Q: The target is the septum formation inhibitor MinC C-terminal domain-containing protein from an unclassified Nitratiruptor.

Target sequence: MQINQYNVSVMEIEIKNEEEFLQFIKPKIPLLKDYLLHLKGDVTRKIENFLDMNRVQYVKNLDLHRLKRVKKQELPIGVDVCDRVVRSGEEIVTRNTVLCLKRVNDGALIKTSGNFIALDSMDGTAECSGNFMLFKKGPKSKIIFHNHVLDNFIDGHLYKVSLDEEGIVIEKIKE

Starting binder: SNKLLSISQVKRILEKSPKIRKNVAGLNGILQYLVEEKLTEDIFEEYVKEYMGDDFKVEIEDDDQ

Here is the predicted structure of the unmutated complex.
């Protein structure tokens, strides 16, 4: 017998109306894949089929009274949009996902517990402990994901860094 | 169409569309599809309609070579 222990983020949703729930949840599916949904109230078969088709994990009407510790956790996680060059010597430290629309210069530091997305070149240091990073690798950049310093990047290429069941996955993306 | 949006196209869209950037749930969804290499023009337009309404329009520019 093998035993594994881990924490799961839970989103509790009370369902009062089927159509209202589906309209609310449909555009949020990509964000919800990081959660176990705890559905309360009128959980119809149509709701279950929709969640099953989208591979969203859920449970129904559990008594979690003794397991709750978080006063609140709400969707969505914030996004800090940086629509400017992140300059040498700048430090951005946040819990939010960071989206850089301009380049990140050598000597810049971005540290986030959310996701990291850079849509221009990334020459600075990015430390991310969220679910993924997306960036165009610069020659002197340093990539840290969940406290692991990563290497084996080809300069100028677009990379995705994420977690799967076996650990950290680095993928080169063709544009 | 089902053509994937490039990073450059997404960058230009977000630079020109402050309202999309302000809708955090919509923005997070778009970024998730982008990172999964599933963000097509059709999916992006569907997301904009869901989060911004049917009257909100976004011009998707082709990449220049």
């Amino acid at each position: 017998m093998q035993i594994n222990q881990y924490n799961v983020s839970v989103m509790e949703i009370e369902i009062k109306n089927e159509e209202e729930f589906l309209q609310f949840i449909k555009p949020k599916i990509p964000l919800l894949k990081d959660y176990l949904l705890h559905l309360k109230g009128d959980v119809t078969r149509k709701i279950e089929n929709f969640l099953d088709m989208n591979r969203v994990q859920y449970v129904k009407n559990l008594d979690l009274h003794r397991l709750k510790r978080v006063k609140k956790q709400e969707l969505p996680i914030g996004v800090d949009v940086c629509d400017r060059v992140v300059r040498s010597g700048e430090e951005i430290v946040t819990r939010n996902t960071v989206l850089c629309l301009k380049r990140v210069n050598d000597g810049a530091l971005i540290k986030t517990s959310g996701n990291f997305i850079a849509l221009d070149s990334m020459d600075g240091t990015a430390e991310c402990s969220g679910n993924f990073m997306l960036f165009k690798k610069g020659p002197k950049s340093k990539i840290i994901f969940h406290n692991h310093v990563l290497d084996n990047f080809i300069d100028g290429h677009l990379y995705k860094v994420s977690l799967d069941e076996e650990g950290i996955v680095i993928e080169k993306i063709k544009e | 169409s089902n053509k994937l949006l490039s990073i450059s196209q997404v960058k230009r869209i977000l630079e020109k569309s402050p309202k999309i950037r302000k809708n955090v749930a919509g923005l997070n969804g778009i970024l998730q599809y982008l990172v999964e290499e599933k963000l097509t023009e059709d999916i992006f337009e569907e997301y904009v309609k869901e989060y911004m309404g049917d009257d909100f329009k976004v011009e998707i520019e082709d990449d220049d070579q």

All structures and binding outcomes here are computer predictions, not laboratory measurements.

What happens with binder edits I7M, L27Y, N28H and L34I? Ile7 touches target Leu119 and Leu158, Leu27 meets Val79 and Leu99, Asn28 hydrogen-bonds to Ile77's backbone, and Leu34 rests against Leu134.

A: The variant ranks far worse than the starting design, our reference, and has no reliable placement. Reshaping several hydrophobic contacts together may spoil the fit.

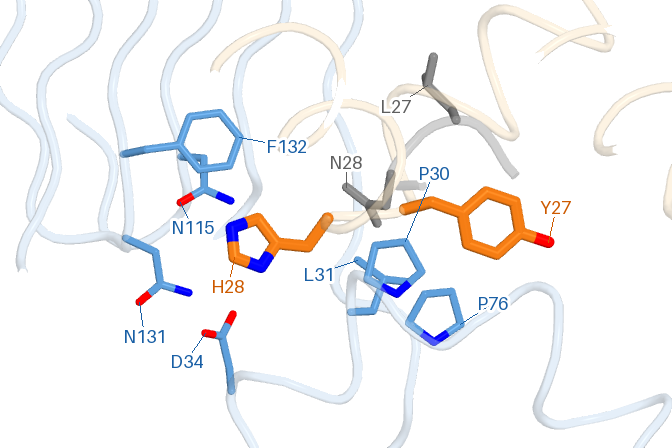
N28H and L27Y overlaid on the reference pose near target Pro30, Leu31 and Phe132, with old side chains gray, new ones orange and target residues blue. Each close-up shows one of several predicted models, with close polar atoms joined by dashes; the text goes by what most predictions agree on, which may be fewer bonds.

Q: What about I7L, K11W, E50R and Y51H? Ile7 touches target Leu119 and Leu158, Lys11 forms a salt bridge with Asp120, and Glu50 and Tyr51 lie by Pro27.

A: Predicted affinity falls sharply, leaving the pose uncertain. Tryptophan cannot supply lysine's positive charge, which may be part of the cause.

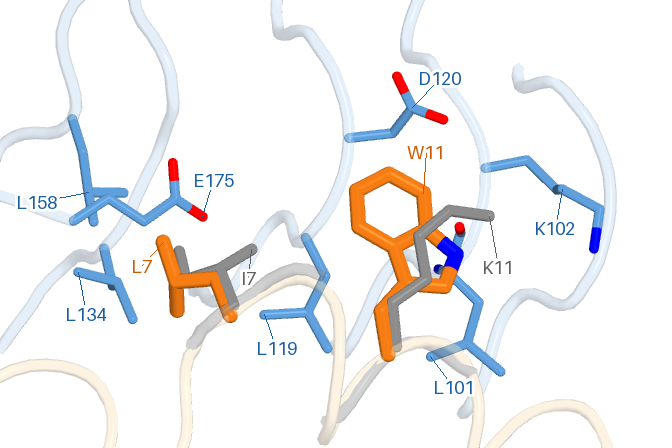
K11W and I7L overlaid on the reference pose near target Leu119, Asp120 and Leu158.

Q: And R21W, V24I, L27F and E46L? Arg21 pairs with target Asp83, Val24 touches Gly78, Leu27 meets Val79 and Leu99, and Glu46 grazes Lys26.

A: Predicted binding is greatly reduced. Phe27 keeps leucine's partners, but Ile24 loses Gly78, and Trp21 lies against Asp83 without a salt bridge. Extra bulk apparently cannot replace that charge pair.

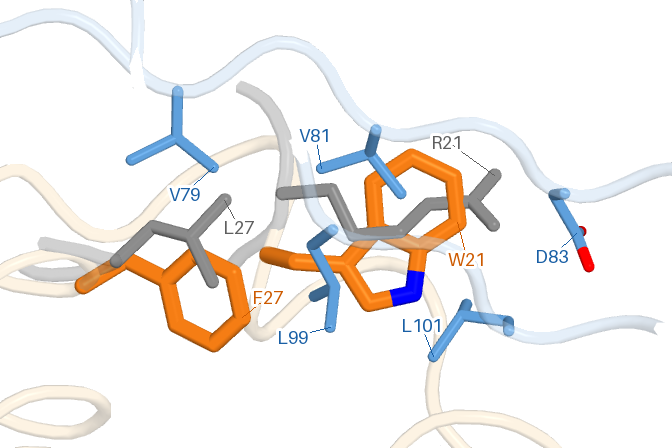
R21W and L27F with target Val79, Asp83 and Leu99.

Q: How do P18K, V24T, M52F and D62P fare? Only Val24 has a steady contact, with target Gly78.

A: This variant ranks better and becomes the reference. Thr24, similar in shape to valine, still touches Gly78, and the other edited residues make no lasting contact. The contacts do not explain the gain.

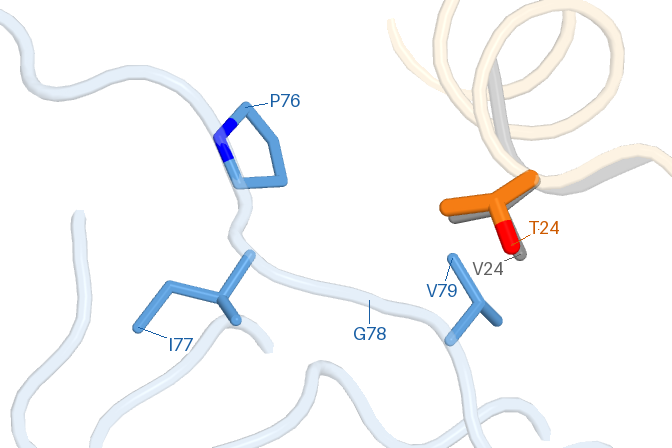
V24T beside target Ile77, Gly78 and Val79.

Q: What about R21A, L31I, Y33V and E50R? Arg21 pairs with target Asp83, Leu31 touches Leu99 and Ile117, and Glu50 brushes Lys26 and Pro27. Tyr33 has no steady partner.

A: Predicted affinity decreases steeply and the binder shifts. The salt bridge disappears, Ile31 trades target Leu99 for Phe132 and Leu134, and binder Leu34 loses Leu134. Arg21 may have helped hold the alignment.

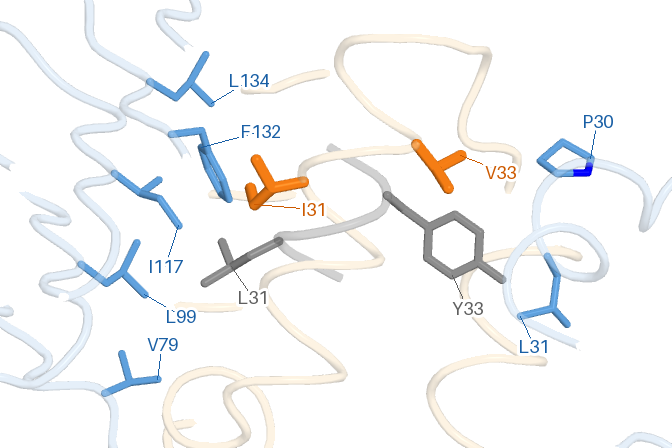
L31I and Y33V with target Leu99, Ile117, Phe132 and Leu134.

Q: And N28Q, V35Q, E46R and E50D? Asn28 grazes target Val79, Val35 meets Phe132 and Lys160, Glu50 brushes Lys26 and Pro27, and Glu46 makes no steady contact.

A: Predicted binding is essentially unchanged, so the reference stays. Gln28 hydrogen-bonds to the backbone of target Ile77, while Gln35 keeps Phe132 and adds a hydrogen bond to Lys160. Such bonds may merely replace ones made with water.

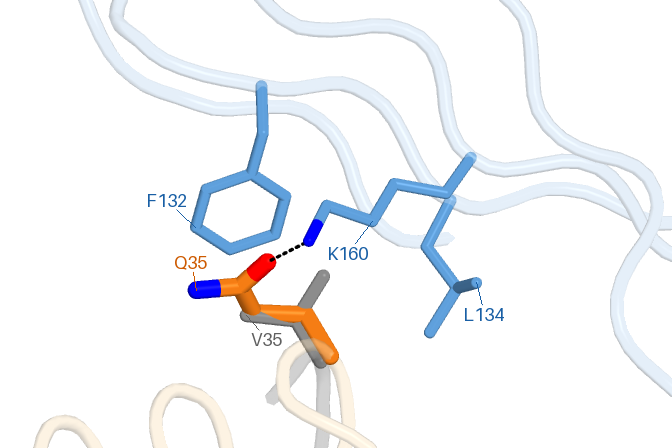
V35Q with target Phe132, Leu134 and Lys160.

Q: What do L27F, L31V, L34I and V35I do? The old residues line the third helix, touching target Val79, Leu99, Ile117, Leu134, Phe132 and Lys160.

A: The variant ranks much worse, with no dependable pose. Every edit stays hydrophobic, so shape probably matters. Valine and isoleucine also branch near the backbone and suit helices less well than leucine.

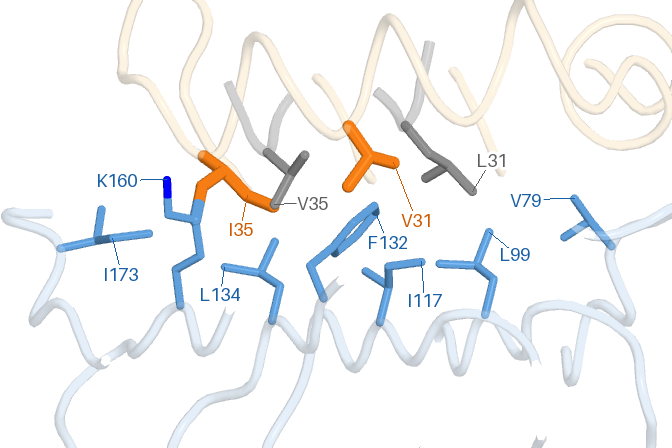
V35I and L31V overlaid on the reference pose near target Leu99, Ile117 and Phe132.

Q: How about N28H, Q32E, Y33H and V35N? Asn28 grazes target Val79, Gln32 grazes Phe132, and Val35 meets Phe132 and Lys160. Tyr33 has no steady partner.

A: Predicted affinity falls a long way, and the pose moves. His28 reaches target Leu75, Val79 and Thr97, Glu32 and Asn35 touch Phe132, and binder Glu37 pairs with Lys160. Crowding polar groups around an aromatic ring may cost more than these contacts return.

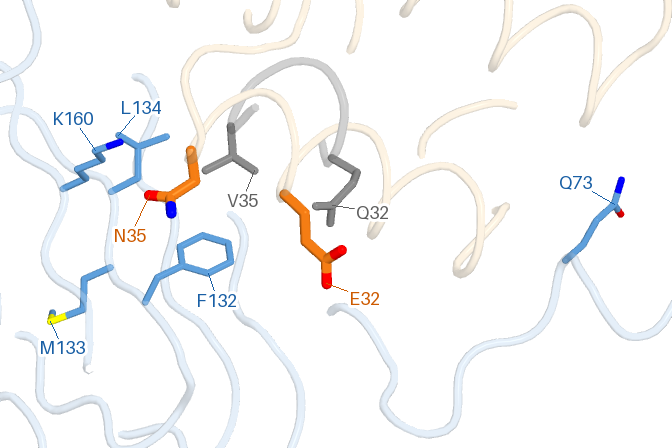
V35N and Q32E with target Phe132 and Lys160.

Q: And K11E, E15F, L31I and E37L? Lys11 pairs with target Asp120 and Glu15 with Lys102. Leu31 touches Leu99 and Ile117, and Glu37 touches Ile173.

A: Predicted binding is severely reduced, and no trustworthy placement emerges. Removing the charges behind both salt bridges while reshaping position 31 is a plausible cause.

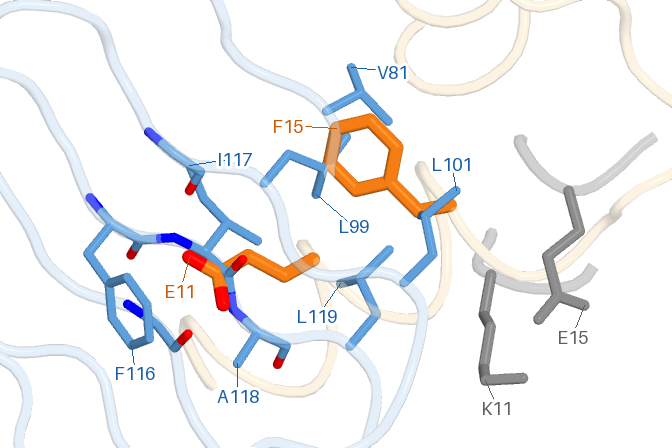
K11E and E15F overlaid on the reference pose near target Leu99, Leu101 and Leu119.

Q: What about K11P, N28F, L34V and E36D? Lys11 meets target Leu119 and Asp120, Asn28 grazes Val79, Leu34 touches Leu134, and Glu36 has no steady partner.

A: It ranks far worse, without a reliable pose. Proline lacks both lysine's charge and a backbone hydrogen-bond donor, so it may also distort the first helix.

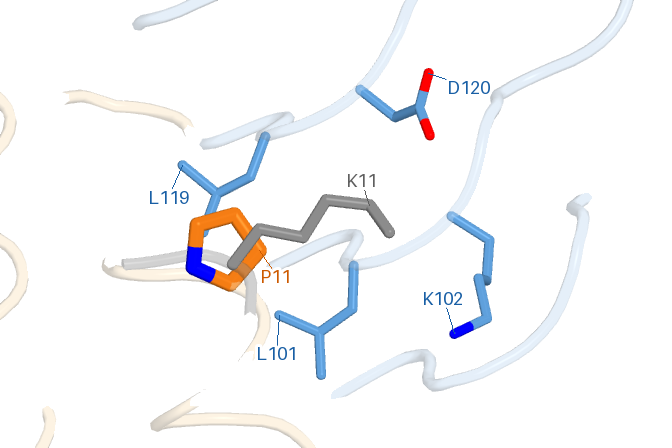
K11P overlaid on the reference pose near target Leu119 and Asp120.

Q: How do K11E, E15K, L34F and E46H fare? Lys11 and Glu15 pair with target Asp120 and Lys102 respectively, Leu34 touches Leu134, and Glu46 makes no steady contact.

A: Predicted affinity decreases greatly. Phe34 keeps Leu134, but Glu11 now faces target Asp120 and Lys15 lies against Lys102. Swapping the charges preserves their sum but probably turns local attraction into repulsion.

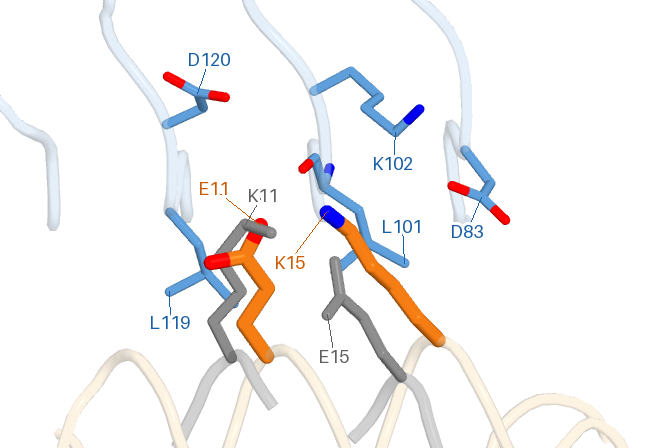
K11E and E15K with target Lys102 and Asp120.

Q: And V10A, L27A, Y47H and Y51F? Val10 brushes target Leu119, Leu27 meets Val79 and Leu99, and both tyrosines touch Pro27.

A: The variant ranks much worse. Ala27 only skims Val79, and the other edited positions lose their contacts. Binder Leu14 also loses target Leu101, and Arg21 its salt bridge. Smaller side chains likely leave the interface underfilled.

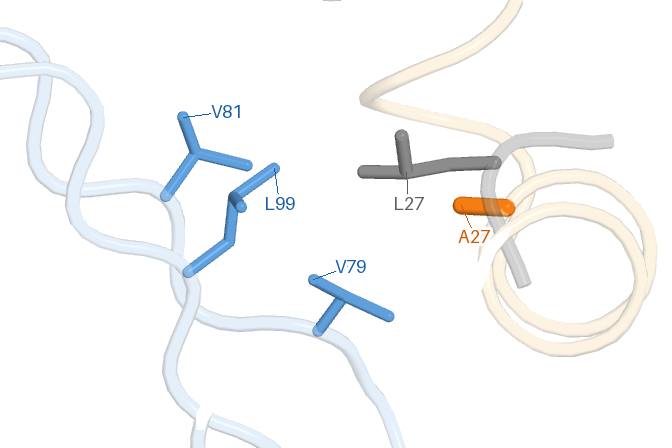
L27A with target Val79, Val81 and Leu99.

Q: What happens with I7R, L27D, N28V and L34E? Ile7 touches target Leu119 and Leu158, Leu27 meets Val79 and Leu99, Asn28 grazes Val79, and Leu34 touches Leu134.

A: Predicted affinity falls steeply, and the binder cannot be placed reliably. Charged groups are costly to bury, so they probably suit these hydrophobic patches poorly.

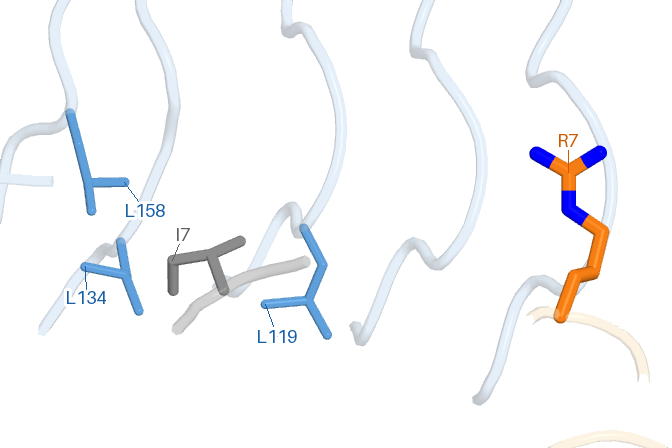
I7R overlaid on the reference pose near target Leu119, Leu134 and Leu158.

Q: What about K18P, T24V, E46Q and D54E? Only Thr24 steadily touches the target, at Gly78.

A: It ranks about the same, and the reference stays. Val24 keeps Gly78. Since positions 18 and 24 revert with little effect, the earlier gain may owe more to M52F or D62P, though neither is isolated.

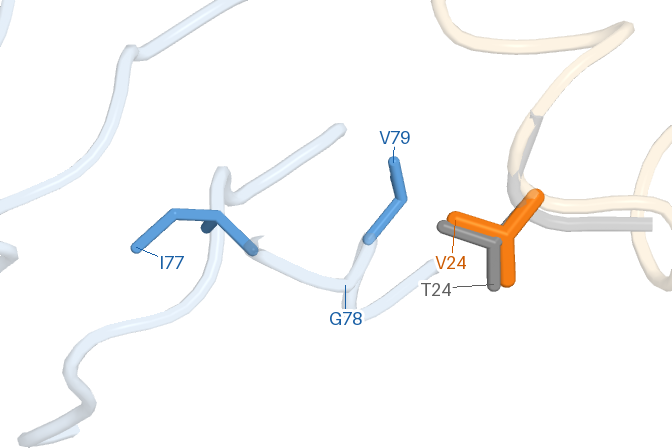
T24V beside target Ile77, Gly78 and Val79.

Q: And T24M, L31F, L34F and E37Q? Thr24 touches target Gly78, Leu31 meets Leu99 and Ile117, Leu34 meets Leu134, and Glu37 touches Ile173.

A: Predicted binding is greatly reduced. Met24 moves to target Pro76, Ile77 and Val79, Phe31 adds Leu119 and Leu134, and Phe34 adds Leu158. The pose shifts, suggesting that the larger side chains displace the binder.

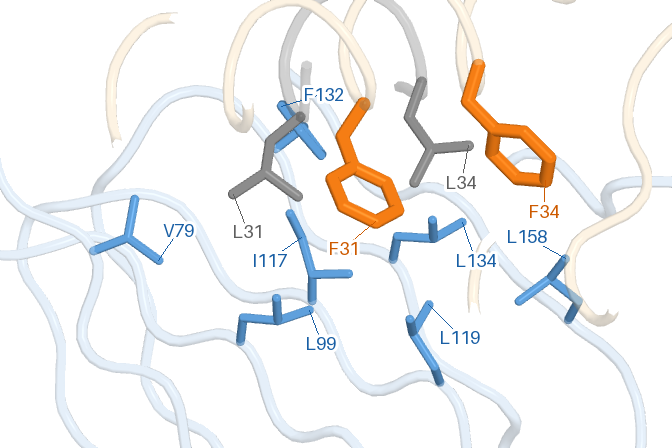
L31F and L34F with target Ile117, Leu119, Leu134 and Leu158.

Q: How about R21I, L27F, L34I and E50Q? Arg21 pairs with target Asp83, Leu27 meets Val79 and Leu99, Leu34 touches Leu134, and Glu50 brushes Lys26 and Pro27.

A: Predicted affinity decreases sharply, with no convincing pose. Losing arginine's charge and reshaping the leucine positions could each contribute.

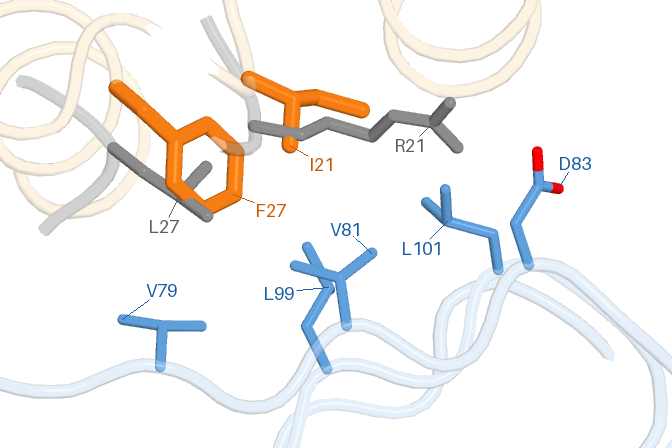
L27F and R21I overlaid on the reference pose near target Val79, Asp83 and Leu99.

Q: What do L27I, L31F, Q32T and Y51F do? Leu27 meets target Val79 and Leu99, Leu31 meets Leu99 and Ile117, Gln32 grazes Phe132, and Tyr51 touches Pro27.

A: This variant ranks far worse. Ile27 and Phe31 keep their partners, and Phe31 adds target Leu119, but Phe51 loses Pro27 and binder Lys11 no longer rests against Asp120. Altered packing may disturb the neighboring helix.

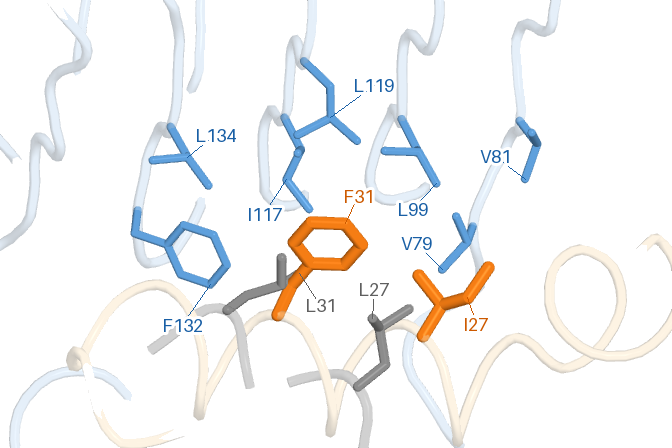
L31F and L27I with target Val79, Leu99, Ile117 and Leu119.

Q: And E15L, G26F, N28H and I43V? Glu15 touches target Leu101 and pairs with Lys102, but sits near the like-charged Asp83. Asn28 grazes Val79, while Gly26 and Ile43 make no steady contact.

A: Predicted affinity rises, making this the reference. Leu15 lies against target Leu101 and Lys102, and His28 against Val79. Binder Val10 settles onto Leu119 and Lys11 onto Leu101, though Leu27 loses Leu99. Leucine may help by removing repulsion from Asp83, and replacing glycine may steady the third helix. No edit is isolated, and N28H also appears in variants that rank far worse.

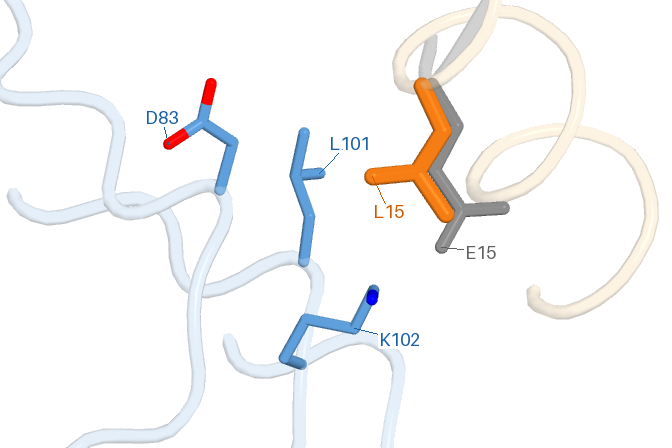
E15L with target Asp83, Leu101 and Lys102.

Q: What about K11E, L15K, E36D and E50D? Lys11 pairs with target Asp120 and touches Leu101 and Leu119, while Leu15 meets Leu101 and Lys102. Neither glutamate has a steady partner.

A: Predicted binding is heavily reduced. Lys15 hydrogen-bonds to the backbone of target Leu101 and Asp36 pairs with Lys160, but Glu11 again faces Asp120. That repulsion may outweigh the new bonds.

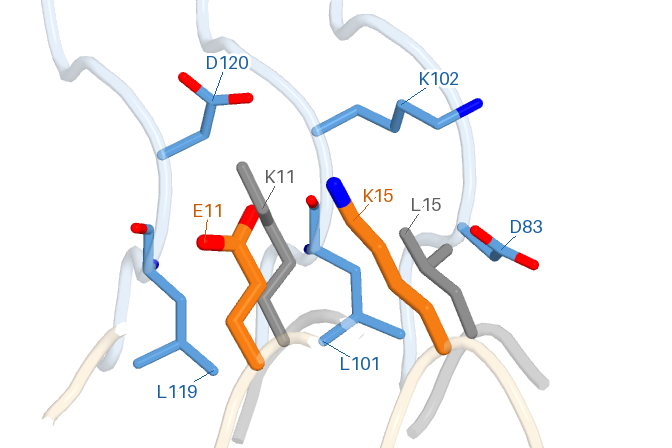
K11E and L15K with target Leu101, Lys102 and Asp120.

Q: Which design ranks best overall?

A: The one carrying P18K, V24T, M52F and D62P, followed by E15L, G26F, N28H and I43V. It ranks better than the start and has a confidently predicted interface.

Final binder: SNKLLSISQVKRILLKSKKIRKNTAFLHGILQYLVEEKLTEDVFEEYVKEYFGDDFKVEIEPDDQ

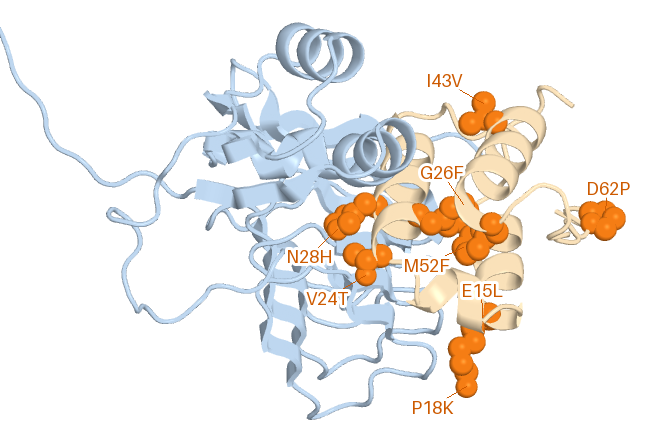
The final complex, with the target pale blue, the binder pale orange and side chains that differ from the start as orange spheres.

Q: What does this target want from a binder?

A: The predictions favor well-fitted aliphatic side chains over its hydrophobic strands. On the binder's third helix, Leu27 covers target Val79, Leu31 covers Leu99 and Ile117, and Leu34 covers Leu134. On the first helix, Ile7 and Val10 meet target Leu119, and Leu14 and Leu15 meet Leu101. They also favor positive charges at binder positions 11 and 21, facing target Asp120 and Asp83.

There is more freedom elsewhere: valine or threonine at 24, asparagine, glutamine or histidine at 28, and valine or glutamine at 35. The predictions disfavor losing either positive charge, burying charges in the hydrophobic patches, or replacing Leu27, Leu31 or Leu34, even with other hydrophobic residues. Because edits always come in groups, each single-position preference remains an inference.